Biochemist: The target is RelE, an addiction module toxin from Campylobacterota. Where does our antibody Fv sit on it?

Target: MTFKTTELFDKQAKKLSKKYKNLKNDLKLLIGDFESLHQSSTSIQKNLYKIRLANSNKNKGKSAGYRIYYYVKVEETTYLLTIYDKSDVEIIDEDLLIELIENL

Starting Fv: VH: QVQLVESGGGVVQPGRSLRLSCAASGFTKPVLKMHWVRQAPGKGLEWVALIIGKGSETYYADSVKGRFTISRDNSKNTVYLQVNTLRAEDTALYYCARINVIMTKQEIREEAYWGQGTLVTVSS VL: QSVLTQPPSVSAAPGQMVTISCSGSSSKFGKQVVSWYQHLPGTAPKLLIYDNNKRHSGIPDRFSGSKSGTSVTLGITGLQTGDEADYYCGTRDYEVNAEVFGGGTKLTVL

Structural biologist: It covers an acidic helix bearing E94, D95, I98, E99 and E102, the preceding loop, and strand residues including I44, K50 and Y69. These structures and all effects on binding are a model's plausible guesses, with nothing measured. Target residues have no prefix, H: and L: mark the heavy and light chains, and numbering is sequential along each chain.

Biochemist: What does H:G53Y+L:R92P do?

Structural biologist: H:G53 in CDR-H2 grazes I98 and E102, while L:R92 in CDR-L3 hydrogen-bonds to the I44 backbone and forms a salt bridge with E94. The pair is predicted to be very harmful, so the start remains the incumbent, our best design so far. No reliable pose emerges. Tyrosine might crowd the helix or proline distort its loop, but their effects cannot be separated.

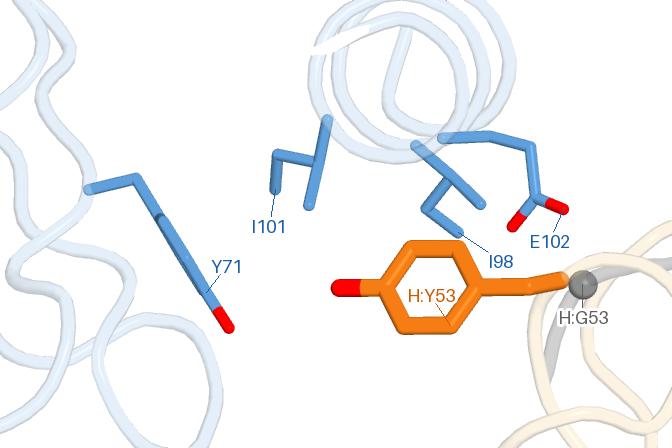
H:G53Y is shown near Y71, I98, I101 and E102, with the old side chain gray, the new one orange and target residues blue. These views use one predicted model apiece and draw its polar contacts as dashes; the description keeps to bonds found in a majority of the models.

Biochemist: And H:I52T?

Structural biologist: H:I52 in CDR-H2 rests against I98. Predicted affinity decreases sharply, and the Fv cannot be placed with confidence. Threonine is probably too polar for this hydrophobic contact.

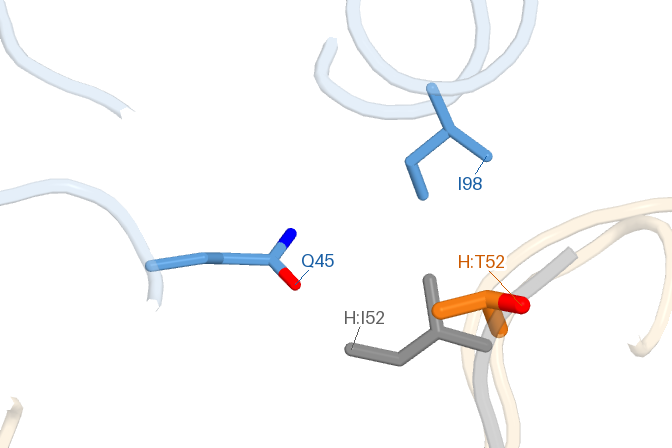
H:I52T is overlaid on the earlier design's pose beside Q45 and I98.

Biochemist: What about L:V34F?

Structural biologist: L:V34 in CDR-L1 has no consistent contact with the target. The swap is predicted to be harmful, and the pose is uncertain. Contacts do not explain this, though a bulky ring might disturb neighbouring loops.

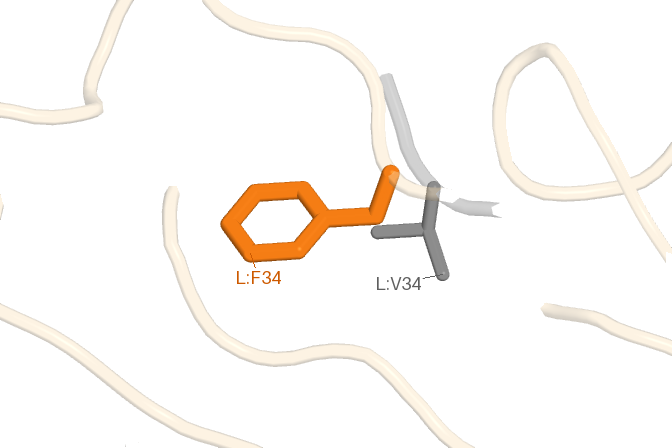
L:V34F is shown with no target residue close enough to draw.

Biochemist: How does H:K105G fare?

Structural biologist: H:K105 in CDR-H3 only brushes S87 and V89. Predicted affinity increases, making this design the incumbent. The glycine forms a backbone-to-backbone hydrogen bond with E90, so shedding the side chain probably lets the loops draw closer.

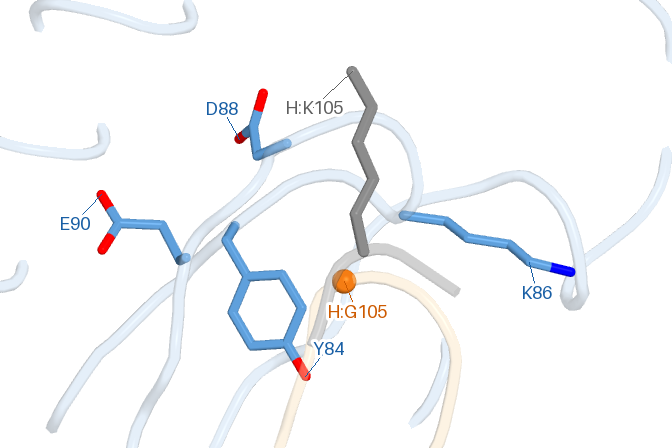
H:K105G is shown near Y84, K86, D88 and E90, with the old binder overlaid on the new pose.

Biochemist: And H:G105L at the same position?

Structural biologist: It replaces the glycine bonded to E90, and is predicted to be harmful. Leucine lies against K86 and D88, but the backbone bond is gone. As with lysine, its bulk seems to obstruct a close approach.

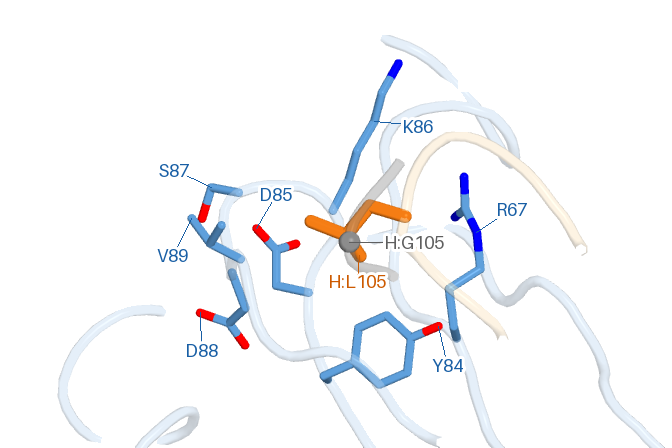
H:G105L is shown with R67 and the stretch from Y84 to V89.

Biochemist: What happens with L:R92Q?

Structural biologist: The arginine links to the I44 backbone and E94. Replacing it is predicted to be harmless, but brings no gain, so the incumbent stays. Glutamine makes no lasting contact, suggesting that those links are dispensable.

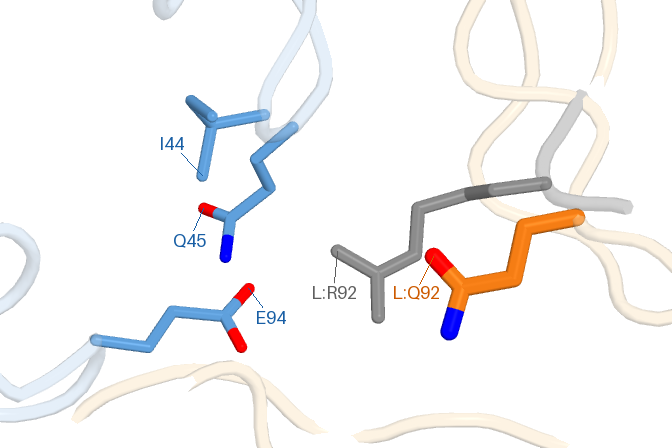
L:R92Q is shown beside I44, Q45 and E94.

Biochemist: What about H:I52V+H:I108V?

Structural biologist: H:I52 meets I98, and H:I108 in CDR-H3 leans on K50. Predicted affinity is about the same, and neither swap is kept. H:V52 still packs against I98, while H:V108 scarcely reaches K50. Slightly smaller hydrophobic side chains appear tolerable.

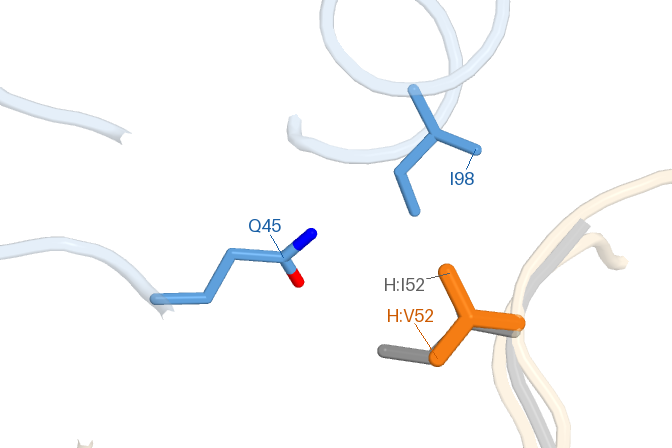
H:I52V is shown beside Q45 and I98.

Biochemist: How does H:I52N compare?

Structural biologist: Again the isoleucine against I98 is replaced. This swap is predicted to be very harmful, leaving no trustworthy pose. Asparagine, like threonine, is polar and presumably makes a poor cover for I98.

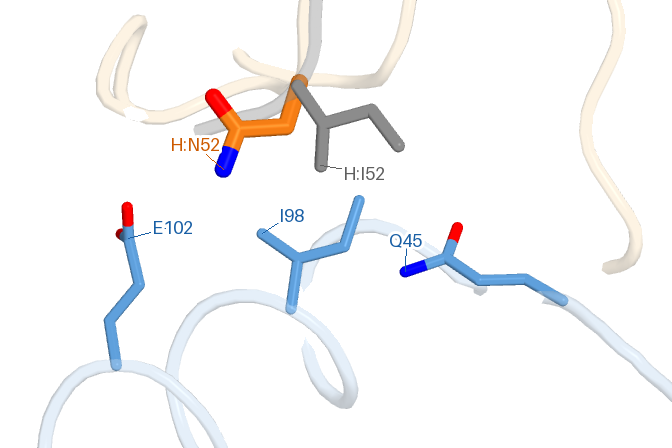
H:I52N is overlaid on the earlier design's pose near Q45, I98 and E102.

Biochemist: What does H:V101K do?

Structural biologist: H:V101 in CDR-H3 packs against E94 and hydrogen-bonds to it through the main chain. The swap is predicted to be helpful and joins H:K105G in the incumbent. Lysine preserves those contacts, and H:K33 gains a hydrogen bond to Q45. A positive charge plausibly suits the acidic surroundings, although H:K101 shows no salt bridge.

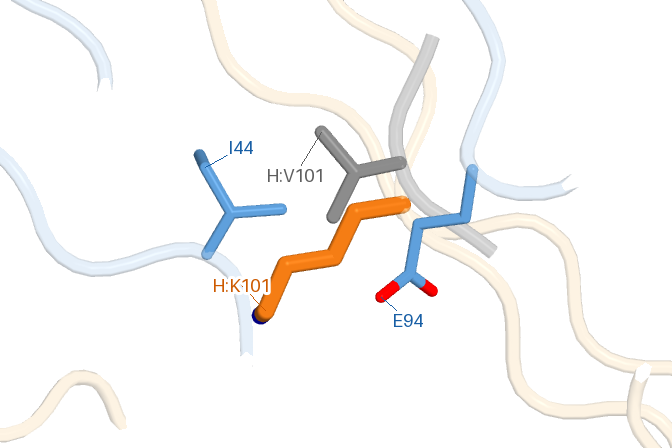
H:V101K is shown beside I44 and E94.

Biochemist: And H:L32M?

Structural biologist: H:L32 in CDR-H1 nestles against D95, I98 and E99. Predicted affinity hardly moves, so leucine stays. Methionine packs against D95 and I98 and adds a hydrogen bond from its backbone to D95, but loses E99, perhaps an even trade.

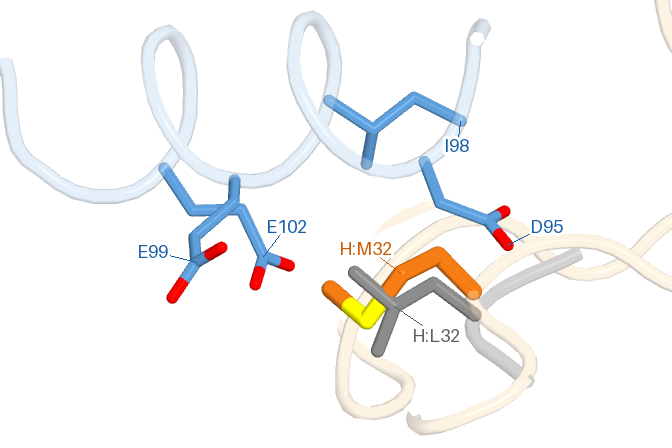
H:L32M is shown with D95, I98, E99 and E102.

Biochemist: What about H:I52V alone?

Structural biologist: Trimming the isoleucine that covers I98 is predicted to be harmless, and the incumbent stands. Valine retains the contact. Since it is nearly the same shape as threonine, hydrophobicity seems to matter more here than exact size.

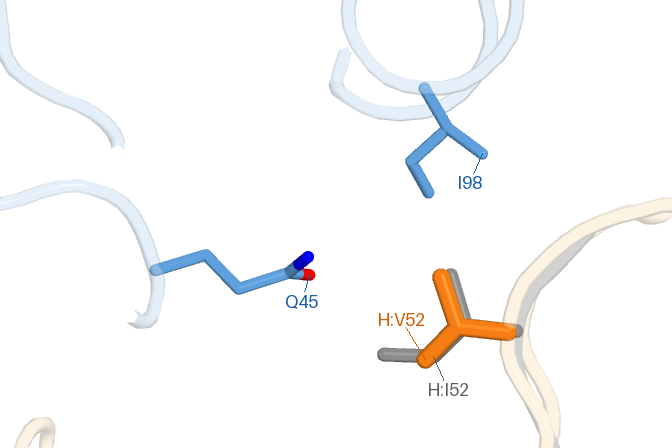
H:I52V is shown next to Q45 and I98.

Biochemist: How does H:L32R+H:M103T fare?

Structural biologist: H:L32 touches D95, I98 and E99. H:M103 in CDR-H3 packs among Y69, I92 and D93 and pairs its backbone with that of I92. Predicted affinity decreases. Yet arginine adds salt bridges to E99 and E102, and threonine keeps the backbone pairing, hydrogen-bonds to Y69 and touches Y84. Losing methionine's packing may outweigh these gains, but neither swap is seen alone.

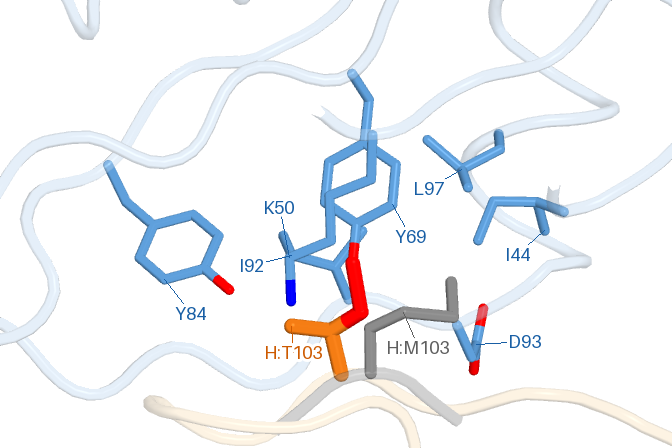
H:M103T is shown among I44, K50, Y69, Y84, I92, D93 and L97.

Biochemist: What happens with L:N97G?

Structural biologist: L:N97 in CDR-L3 lies against K46 and hydrogen-bonds to its backbone. The swap is predicted to be neutral and is not kept. Glycine merely grazes Q45, and the bond from H:K33 to Q45 disappears. New links from H:R98 and H:N100 to D93 may compensate.

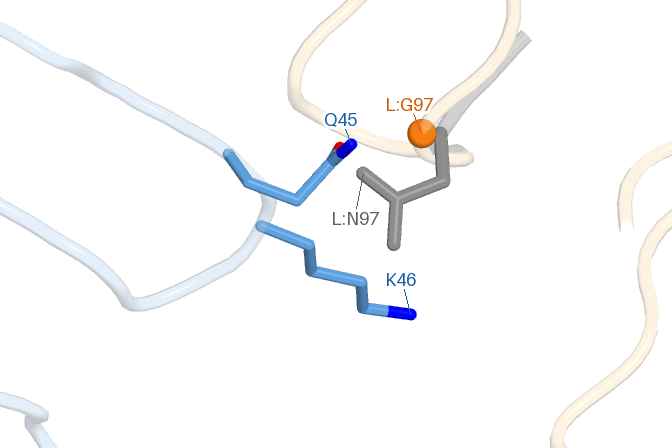
L:N97G is shown beside Q45 and K46.

Biochemist: And L:R92W?

Structural biologist: This removes the arginine bonded to I44 and E94. Predicted affinity stays roughly level, leaving the incumbent in place. Tryptophan finds no stable partner on the target, again suggesting that this position contributes little directly.

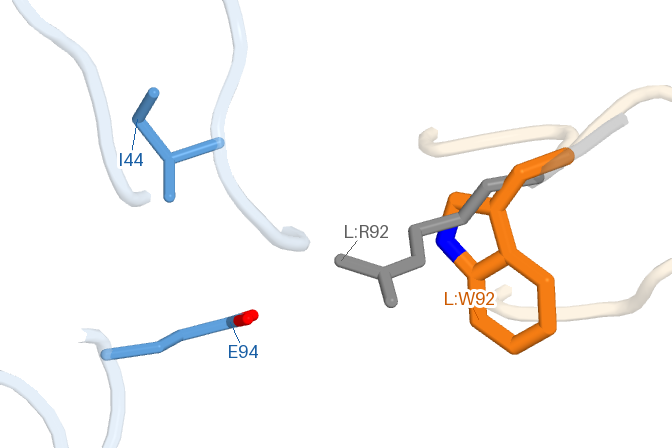
L:R92W is shown near I44 and E94.

Biochemist: What does H:L32F do?

Structural biologist: The leucine sits on the helix at D95, I98 and E99. With phenylalanine, predicted affinity decreases greatly, and no convincing pose remains. A rigid ring probably cannot fit where leucine and flexible methionine do.

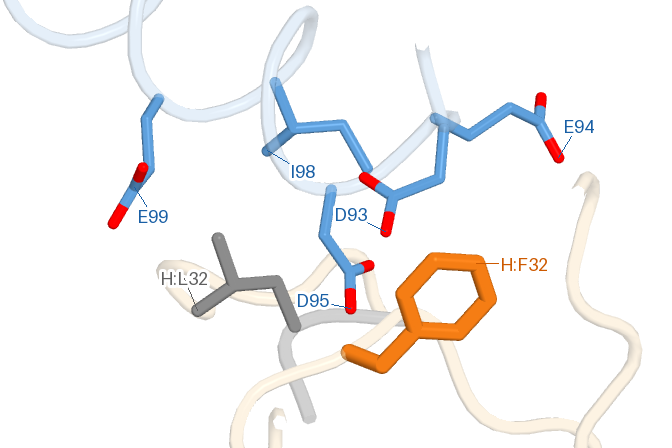
H:L32F is overlaid on the earlier design's pose near D93, E94, D95, I98 and E99.

Biochemist: What about H:I108E+L:R92K?

Structural biologist: In the incumbent, H:I108 just skims T42 and I44, and L:R92 bonds to I44 and E94. The pair is predicted to be helpful, and both swaps carry forward. Glutamate packs against K50, forms a salt bridge with it and hydrogen-bonds to Y69, while lysine only brushes I44 and Q45. Charge pairing could contribute, but this design cannot assign the credit.

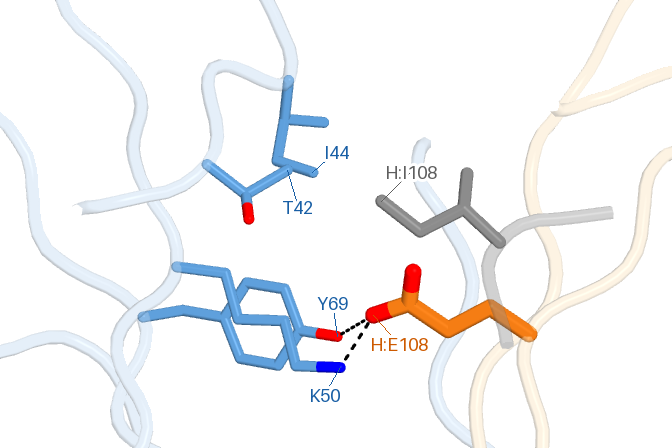
H:I108E is shown with T42, I44, K50 and Y69.

Biochemist: And H:E108I?

Structural biologist: This reverts the glutamate that engages K50 and Y69. It is predicted to be harmless, with no gain to displace the incumbent. Isoleucine still packs against K50 without the polar bonds, so the salt bridge seems optional. L:R92K may therefore matter to the earlier gain, although its contacts do not explain how.

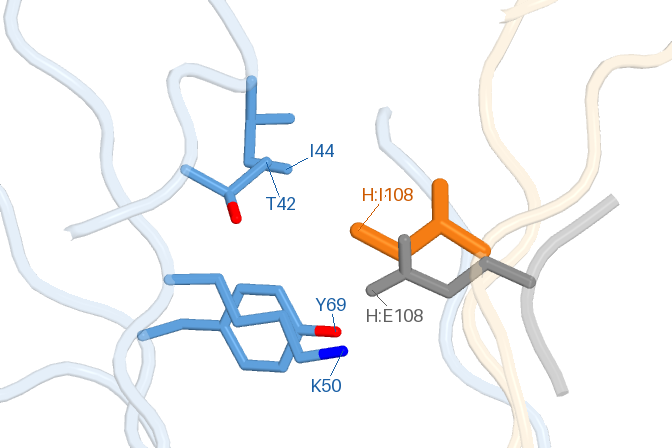
H:E108I is shown with T42, I44, K50 and Y69.

Biochemist: Which design ranks highest overall?

Structural biologist: The one carrying H:V101K+H:K105G+H:I108E+L:R92K. It is predicted to be far better than the start, with moderate confidence in the modelled interface.

Final Fv: VH: QVQLVESGGGVVQPGRSLRLSCAASGFTKPVLKMHWVRQAPGKGLEWVALIIGKGSETYYADSVKGRFTISRDNSKNTVYLQVNTLRAEDTALYYCARINKIMTGQEEREEAYWGQGTLVTVSS VL: QSVLTQPPSVSAAPGQMVTISCSGSSSKFGKQVVSWYQHLPGTAPKLLIYDNNKRHSGIPDRFSGSKSGTSVTLGITGLQTGDEADYYCGTKDYEVNAEVFGGGTKLTVL

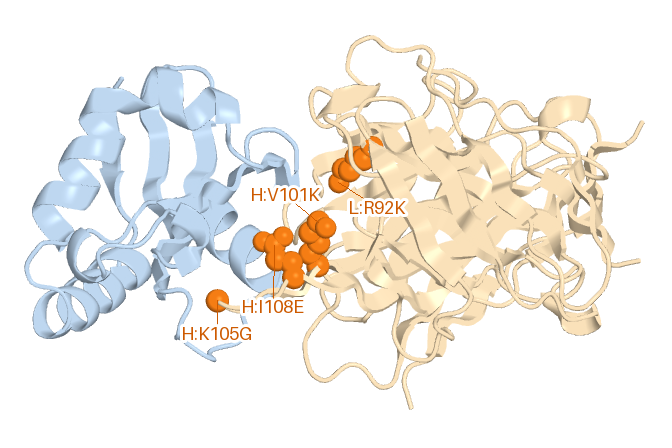
The whole final complex is shown with the target pale blue, the binder pale orange and side chains that differ from the start as orange spheres.

Biochemist: So what does this target want from a binder?

Structural biologist: The predictions favor a CDR-H3 that lies backbone to backbone with the target, H:K101 at E94 and H:M103 at I92, with the methionine packed among Y69, I92, D93 and L97. They prefer glycine at H:105, whose backbone bonds to R67 and D88 in the final model.

They also favor positive charge around the acidic helix. Lysine outranks valine at H:101, while H:K29, H:K33 and H:R98, which are never varied, pair with D93, E94 and D95 respectively. I98 calls for nonpolar cover: isoleucine or valine at H:52, and leucine or methionine at H:32. H:108, L:92 and L:97 are more forgiving.

The predictions argue against polar residues at H:52, phenylalanine at H:32 or L:34, and large side chains at H:105. They also disfavor H:G53Y+L:R92P and H:L32R+H:M103T, though these are judged only as pairs.